Changing a nanobody against pyridoxamine 5'-phosphate oxidase

The target is an FMN-binding pyridoxamine 5'-phosphate oxidase from Actinomycetes.

Target sequence: MSSSSQTEQQQITFDEVSGLLAEARNYWICTVRPDSRPHAAPVWAVWRNGCVVFSSPDSTVKARNLETNAEATVHLESGDEVVIVDGHATRVDDEDELRALGAAFTEKYGAITGVAYDLVQARSMGMAVISVRAEVVRGWHAGAAFMANRWTLGPDGLPVAQTSVNAADLA

Starting nanobody, numbered sequentially along the chain: EVKLVESGGGLVQPGGSLRLSCAASGSISDFYQMGWYRQTPGKQRDLVADISDSGKTNYGDSVKGRFTISRDNTKNTVYLQMNSLKPEDTAVYYCYGVSDIGPVYWGQGTQVTVSS

Predicted complex (target, then binder):
């Protein structure tokens, strides 16, 4: 009975975290309201070049919050394979970048939606395309909370520092 | 699969009226916003009108006062009443729908022709 407990204490790697971010269907974005109250909402997104990129109508609470406070946290759904991204949000307006992102969204979600994403057109229709550049990523496996990892990312989206810590210090 | 199905297009004389309908069906039933764009050959697509799930409307400048958009929340359907039609209104009219988390969805389009 005891041998399985030793294999449950594996420390999550950045490659695993990056894979989870790339593969997730749903993401939770947390933003700050003008009155400093928290807000959380689900989004679809792509993980690309160290950024979590999503689209939303300009008029949504999450989009408006990010206009006044660009700090955001994005986390995945699981409490068993935890991934949390802290980052800075910017709007994507470059048309070549929007076309590349549209292709990425279509590759990821096109089978579910049945349609391709045209983010250049969507922007002209009042959709914001928002890129959250990851500055800090935190992750752990359930049962390995004392072996959580914190990565600081550089501007290229690659880790420049790593600290192995107790998950309670990251929560 | 999400589908948007337009109806109500056709040929009408100047000064006449048409009513377009667009019904949404499929796995996404709650659109944040629905509406209409139109396009003539060789030109950019222009906003005609849209309406949010709360009933807020937006109209293109060239159609204000002549067109009315409305929405039946129970049927996930949007309507465009087009009055005082002009030859300049001749176009393919595309229904669109926006959910909070998905892409923009488009119908296949319906032709409106205003001609004497």
């Amino acid at each position: 009975m005891s041998s399985s407990s030793q294999t449950e204490q594996q420390q999550i790697t950045f490659d695993e975290v990056s894979g989870l971010l790339a593969e997730a269907r749903n993401y939770w974005i947390c933003t700050v309201r003008p009155d400093s109250r928290p807000h959380a909402a689900p989004v679809w997104a792509v993980w690309r070049n160290g950024c979590v990129v999503f689209s939303s109508p300009d008029s949504t609470v999450k989009a408006r919050n990010l206009e006044t406070n660009a700090e955001a946290t994005v986390h995945l759904e699981s409490g068993d394979e935890v991934v949390i991204v802290d980052g800075h949000a910017t709007r994507v307006d470059d048309e070549d970048e929007l076309r590349a992102l549209g292709a990425a969204f279509t590759e990821k979600y096109g089978a579910i939606t049945g349609v391709a994403y045209d983010l250049v057109q969507a922007r002209s229709m009042g959709m914001a395309v928002i890129s959250v550049r990851a500055e800090v990523v935190r992750g752990w496996h359930a049962g390995a909370a004392f072996m959580a990892n914190r990565w600081t990312l550089g501007p290229d989206g690659l880790p420049v520092a790593q600290t192995s810590v107790n998950a309670a210090d990251l929560a | 699969e999400v589908k948007l199905v337009e109806s109500g297009g056709g040929l009408v004389q100047p000064g006449g009226s048409l009513r377009l309908s667009c019904a949404a069906s499929g796995s996404i039933s709650d659109f944040y916003q629905m509406g209409w764009y139109r396009q003539t050959p060789g030109k950019q697509r222009d906003l005609v009108a849209d309406i949010s799930d709360s009933g807020k409307t937006n109209y293109g400048d060239s159609v204000k006062g002549r067109f009315t958009i409305s929405r039946d929340n129970t049927k996930n359907t949007v309507y465009l009443q087009m009055n005082s039609l002009k030859p300049e209104d001749t176009a393919v009219y595309y229904c669109y729908g926006v959910s909070d988390i998905g892409p923009v969805y488009w119908g296949q389009g319906t032709q409106v022709t205003v001609s004497s």

All structures and binding effects here are computed, and none has been measured.

What happens when the nanobody's CDR3 loop takes aspartate 100 to glutamate and isoleucine 101 to valine? Prediction: about level with the starting design, which remains the running best. Asp100 forms a salt bridge with target Lys62, whereas Glu100 only grazes the surface. Val101 keeps the contact with target Trp44 and adds a backbone hydrogen bond to Tyr117. The nanobody shifts, and its Gln33 and Tyr105 bond to the target backbone, perhaps offsetting the lost bridge.

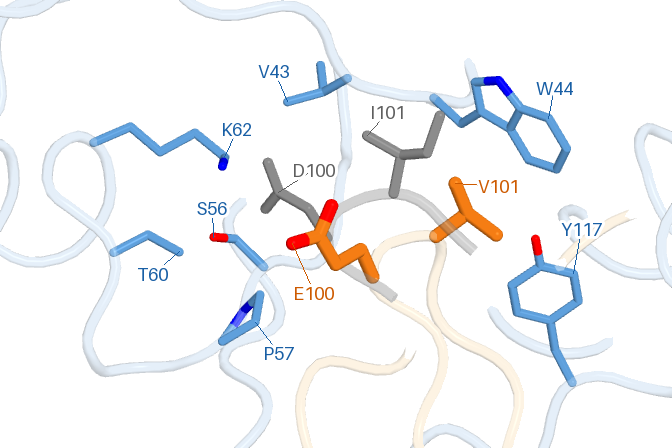
Isoleucine 101 to valine and aspartate 100 to glutamate near target Trp44, Lys62 and Tyr117, with old side chains gray, new ones orange and target residues blue. The close-ups each come from a single predicted structure, whose polar contacts are dashed; the discussion ignores those that don't recur across predictions.

How does proline 103 to alanine, also in CDR3, fare? Prediction: a large loss. Pro103 rests against target Thr113, Val115 and Tyr117, and the alanine variant finds no reliable binding position. Proline restricts the backbone, so it may help shape this version of the loop.

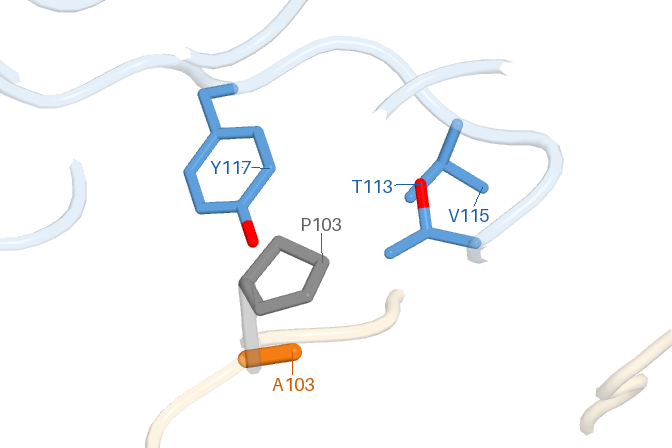
Proline 103 to alanine, laid onto the earlier pose, with target Thr113, Val115 and Tyr117.

What about isoleucine 101 to glutamate? Prediction: it scores far below the running best. Ile101 provides a nonpolar contact with target Trp44, while the glutamate variant cannot be placed with confidence. Burying a charge is costly without a polar partner, which this loop may be unable to reach.

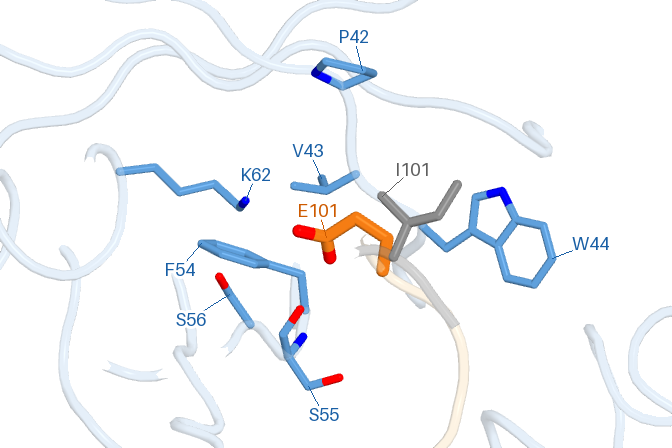
Isoleucine 101 to glutamate, laid onto the earlier pose, near target Val43, Trp44 and Ser55.

What comes of isoleucine 101 to phenylalanine with tyrosine 105 to isoleucine? Prediction: a loss. The original CDR3 residues touch target Trp44 and Val115, respectively. Both replacements are hydrophobic but differently shaped, and the resulting pose is too uncertain to show which is responsible.

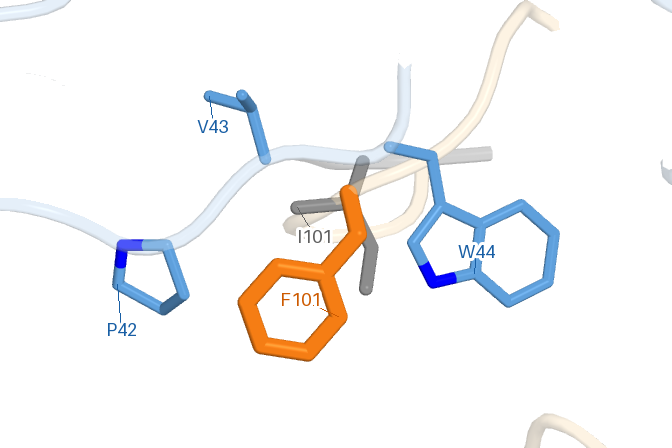
Isoleucine 101 to phenylalanine beside target Pro42, Val43 and Trp44.

The next round pairs tyrosine 96 to phenylalanine with serine 99 to glycine, both in CDR3; what follows? Prediction: the pair scores below the running best. Position 96 still meets target Met125, and 99 still just brushes Pro57. The nanobody's Ile101 and Pro103 pick up target Pro42 and Trp44, but its Val104 leaves target Ala122. The missing hydroxyl or glycine's flexibility could be the cause.

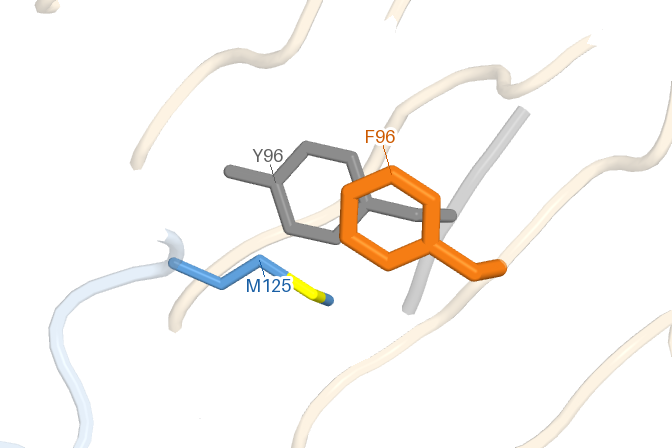
Tyrosine 96 to phenylalanine beside target Met125.

And serine 99 to arginine? Prediction: essentially no difference, so the starting design stays. Ser99 skims target Pro57, and Arg99 skims Pro57 and Met127. With so little contact, the position seems to have room for a long, charged side chain.

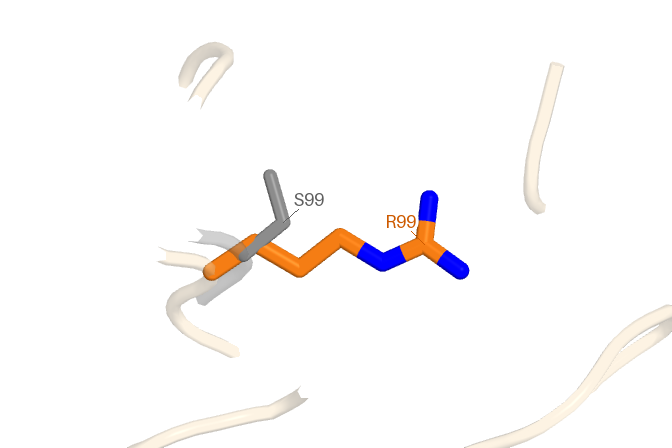
Serine 99 to arginine, with no target residue close enough to draw.

What do valine 98 to leucine and valine 104 to isoleucine do in CDR3? Prediction: a gain, and both enter the running best. Position 98 trades target Pro57 for Ala122 and Met125 while keeping Met127. Position 104 adds target Gln121 to Ala122 and Met125. The pose moves and Asp100 loses its salt bridge, but the nanobody's Gln33 and Tyr105 bond to the backbone of target Met125 and Thr113. Slightly larger aliphatic groups plausibly fit this methionine-rich surface better, though their separate contributions are unknown.

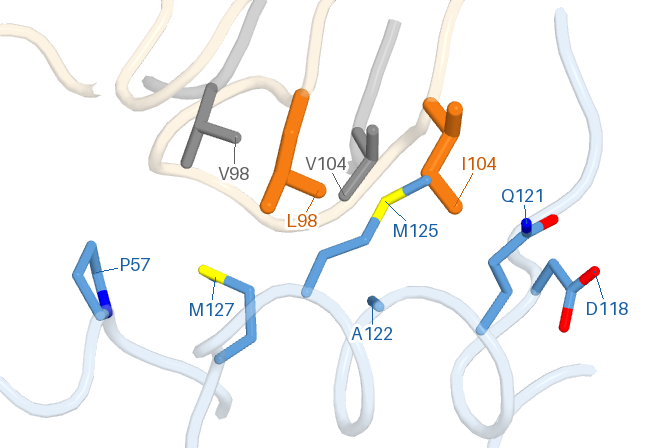
Valine 104 to isoleucine and valine 98 to leucine near target Gln121, Ala122, Met125 and Met127.

On that new background, how does serine 99 to leucine do? Prediction: it scores above the running best and is kept. Either side chain only grazes target Met127, so the effect is probably indirect. The nanobody's framework Tyr37 gains a hydrogen bond to target Gln121, and Ile101 gains a backbone hydrogen bond to target Ser55, although Leu98 slips off target Met125.

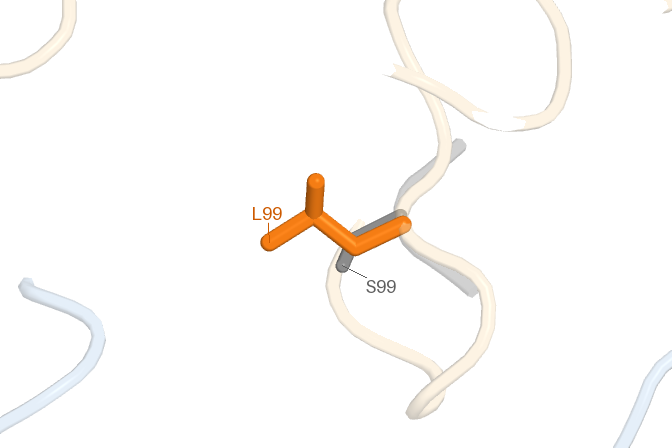
Serine 99 to leucine, with no target residue near enough to appear.

What if tyrosine 32 to aspartate, in CDR1, joins leucine 98 to phenylalanine and leucine 99 to isoleucine? Prediction: a large loss. Tyr32 lies against target Pro57 and hydrogen-bonds to Ser59, whereas Asp32 makes no lasting contact. Phe98 reaches target Pro57 as well as Met127, and Ile99 stays peripheral. Both hydrogen bonds from the previous round vanish. Losing the ring at 32 is one plausible cause among the three changes.

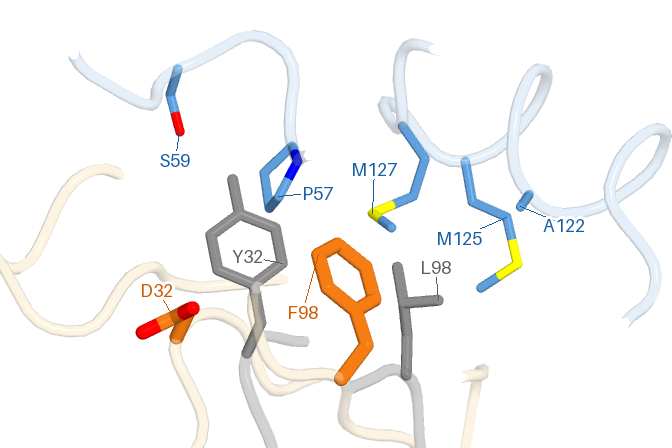
Leucine 98 to phenylalanine and tyrosine 32 to aspartate near target Pro57, Ser59 and Met127.

How about tyrosine 32 to glutamine with aspartate 100 to glycine? Prediction: far below the running best. Both original residues lean on target Pro57, and the variant has no dependable pose. Removing a ring and loosening the loop might each undermine that contact.

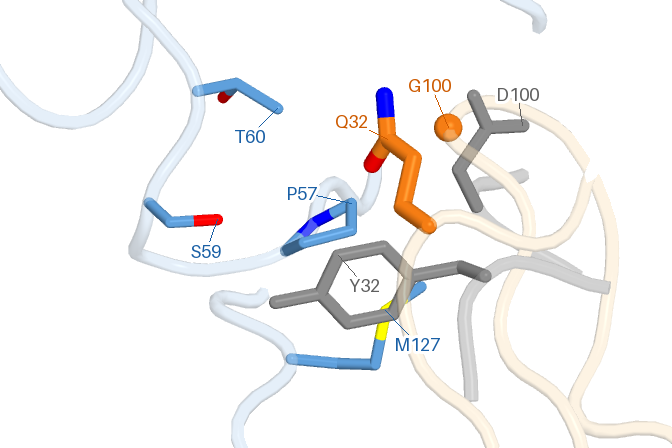
Aspartate 100 to glycine and tyrosine 32 to glutamine near target Pro57 and Ser59.

With Leu98, Leu99 and Ile104 in place, what does isoleucine 101 to glutamate do? Prediction: again a large loss. Ile101 now has both its contact with target Trp44 and a backbone bond to Ser55, but the variant's placement is unresolved. Those three earlier changes seem insufficient to accommodate glutamate.

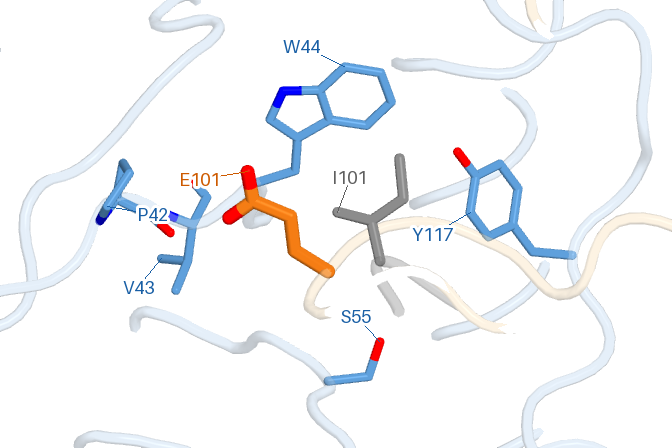
Isoleucine 101 to glutamate near target Trp44, Ser55 and Tyr117.

What follows from aspartate 100 to tyrosine and isoleucine 104 to tyrosine? Prediction: the design falls far below the running best. Asp100 touches target Pro57, and Ile104 nestles against Gln121, Ala122 and Met125. No trustworthy pose emerges with the two rings, which may be too bulky at one or both sites.

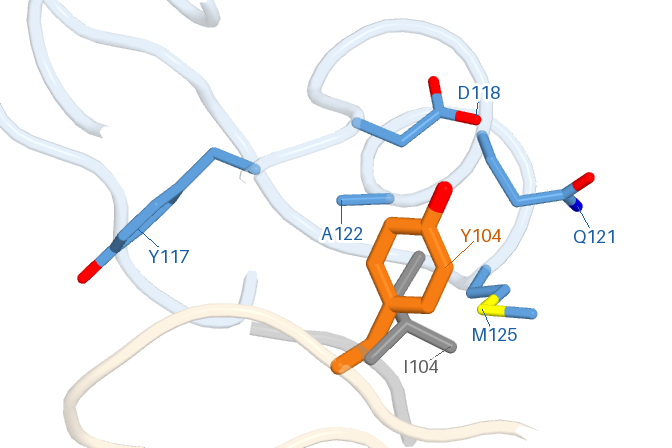
Isoleucine 104 to tyrosine, laid onto the earlier pose, near target Gln121, Ala122 and Met125.

Where do tyrosine 32 to arginine, isoleucine 101 to leucine and proline 103 to lysine lead? Prediction: to a large loss. The original residues cover target Pro57, Trp44, and Thr113 with Tyr117, respectively. Long, positive side chains may suit these uncharged surfaces poorly, but without a settled pose the cause remains open.

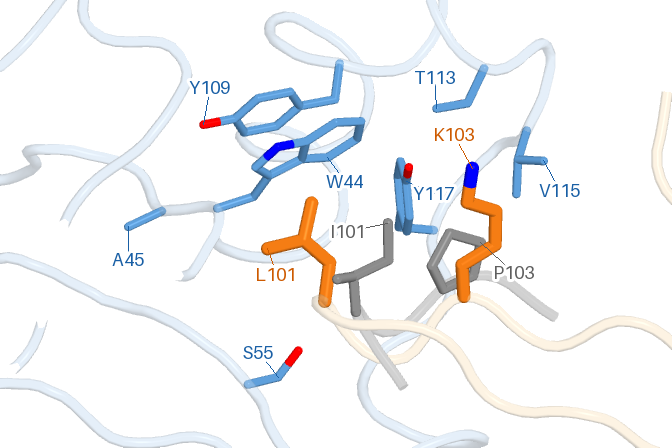
Isoleucine 101 to leucine and proline 103 to lysine near target Trp44, Thr113 and Tyr117.

What does tyrosine 32 to phenylalanine do alone? Prediction: it roughly ties, and the running best keeps tyrosine. Phe32 retains the contact with target Pro57 but cannot hydrogen-bond to Ser59. This suggests that the ring matters more than the hydroxyl.

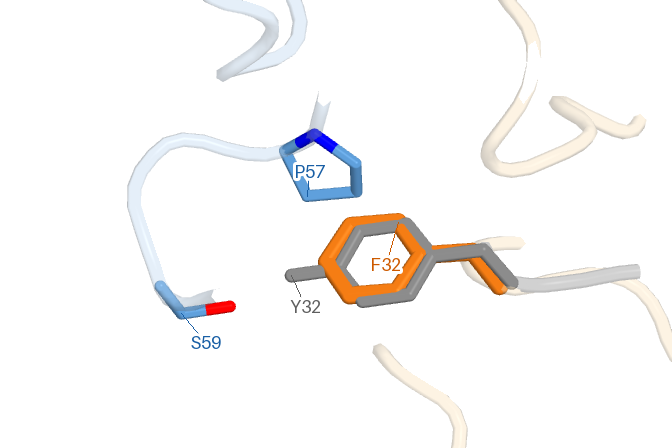
Tyrosine 32 to phenylalanine beside target Pro57 and Ser59.

And tyrosine 32 to phenylalanine together with glycine 102 to alanine and isoleucine 104 to tryptophan? Prediction: a large loss. Gly102 in CDR3 lies lightly against target Ser55, Tyr117, Ala122 and Met127, while Ile104 meets the helix carrying Met125. The variant cannot be reliably positioned. Since Phe32 alone is tolerated, crowding at 102 or 104 is the likelier explanation.

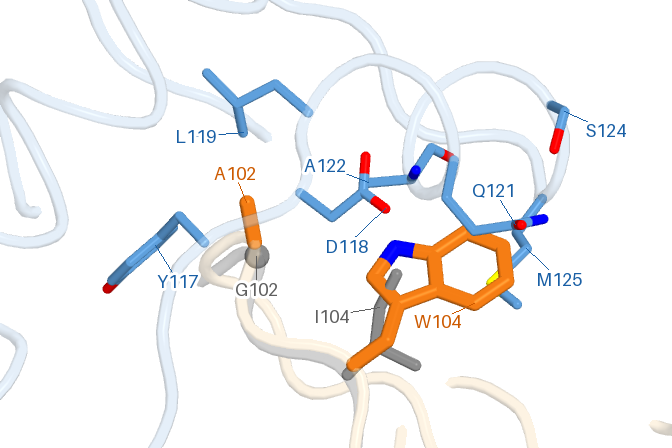
Isoleucine 104 to tryptophan and glycine 102 to alanine, laid onto the earlier pose, near target Tyr117, Gln121 and Met125.

What happens with serine 29 to phenylalanine, in CDR1, alongside isoleucine 101 to glutamate and proline 103 to alanine? Prediction: a gain, and all three join the running best. Glu101 keeps target Trp44 and gives up the backbone bond to Ser55, but now touches and hydrogen-bonds to Tyr117. Ala103 retains target Thr113 and Tyr117, and Leu98 regains target Met125. Position 29 makes no steady contact before or after.

Glu101 and Ala103 each brought large predicted losses alone. Removing proline may let glutamate reach its polar partner, but an indirect role for Phe29 cannot be excluded.

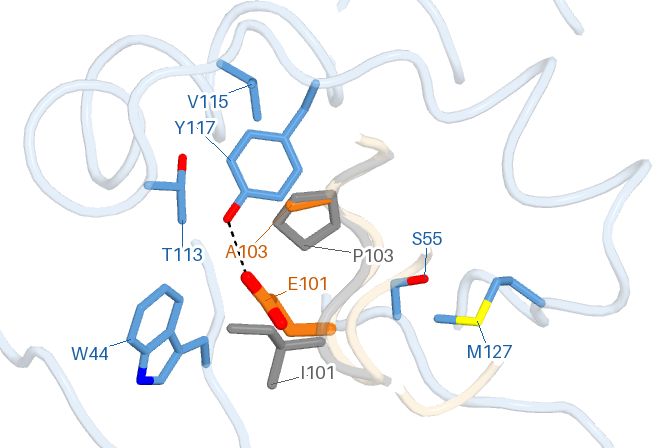
Isoleucine 101 to glutamate and proline 103 to alanine near target Trp44, Thr113 and Tyr117.

How does tyrosine 96 to glutamine fare? Prediction: it scores below the running best. Gln96 still touches target Met125, but the nanobody's Gln33 loses its bond to the Met125 backbone, and framework Tyr37 and Trp106 lose their contacts with target Gln121. Tyr96 may brace these neighbors against the helix.

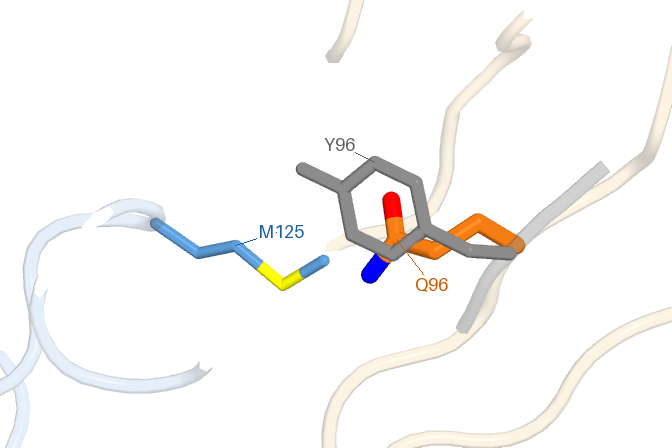
Tyrosine 96 to glutamine beside target Met125.

The best design overall carries Phe29, Leu98, Leu99, Glu101, Ala103 and Ile104. It shows a large predicted gain over the start, with a confidently modelled interface.

Final sequence: EVKLVESGGGLVQPGGSLRLSCAASGSIFDFYQMGWYRQTPGKQRDLVADISDSGKTNYGDSVKGRFTISRDNTKNTVYLQMNSLKPEDTAVYYCYGLLDEGAIYWGQGTQVTVSS

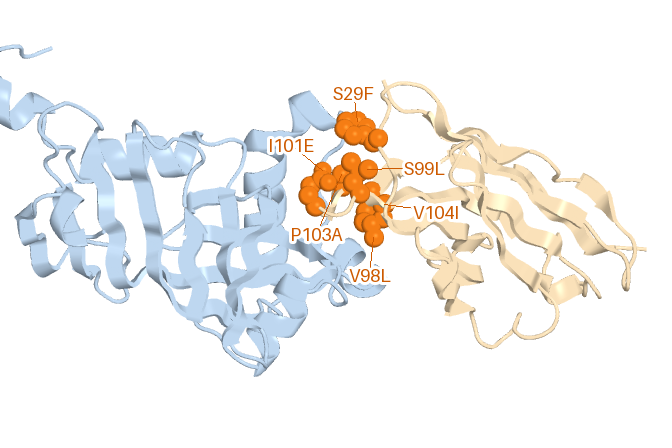
The final complex, with the target pale blue, the nanobody pale orange and side chains that differ from the start as orange spheres.

For this target, the predictions favor broad nonpolar coverage of Gln121, Ala122, Met125 and Met127. The nanobody supplies it with medium aliphatic side chains at 98 and 104 and aromatic ones at 37, 96 and 106. Leucine at 99 appears to help indirectly. Hydrogen bonds run from the nanobody's Tyr37 to target Gln121, and from its Gln33 and Tyr105 to the target backbone.

Beside target Pro57, the predictions favor an aromatic ring at nanobody position 32, with the hydroxyl optional. Asp100 also rests there, and its original salt bridge appears dispensable. Against target Trp44 and Tyr117, they favor isoleucine or valine at 101 with Pro103, or Glu101 and Ala103 together with Phe29.

They argue against introducing Glu101 or Ala103 alone, and against replacing Tyr96 with glutamine. Large rings at 104, alanine at 102 and nonaromatic residues at 32 also look best avoided, though each appears only alongside other changes.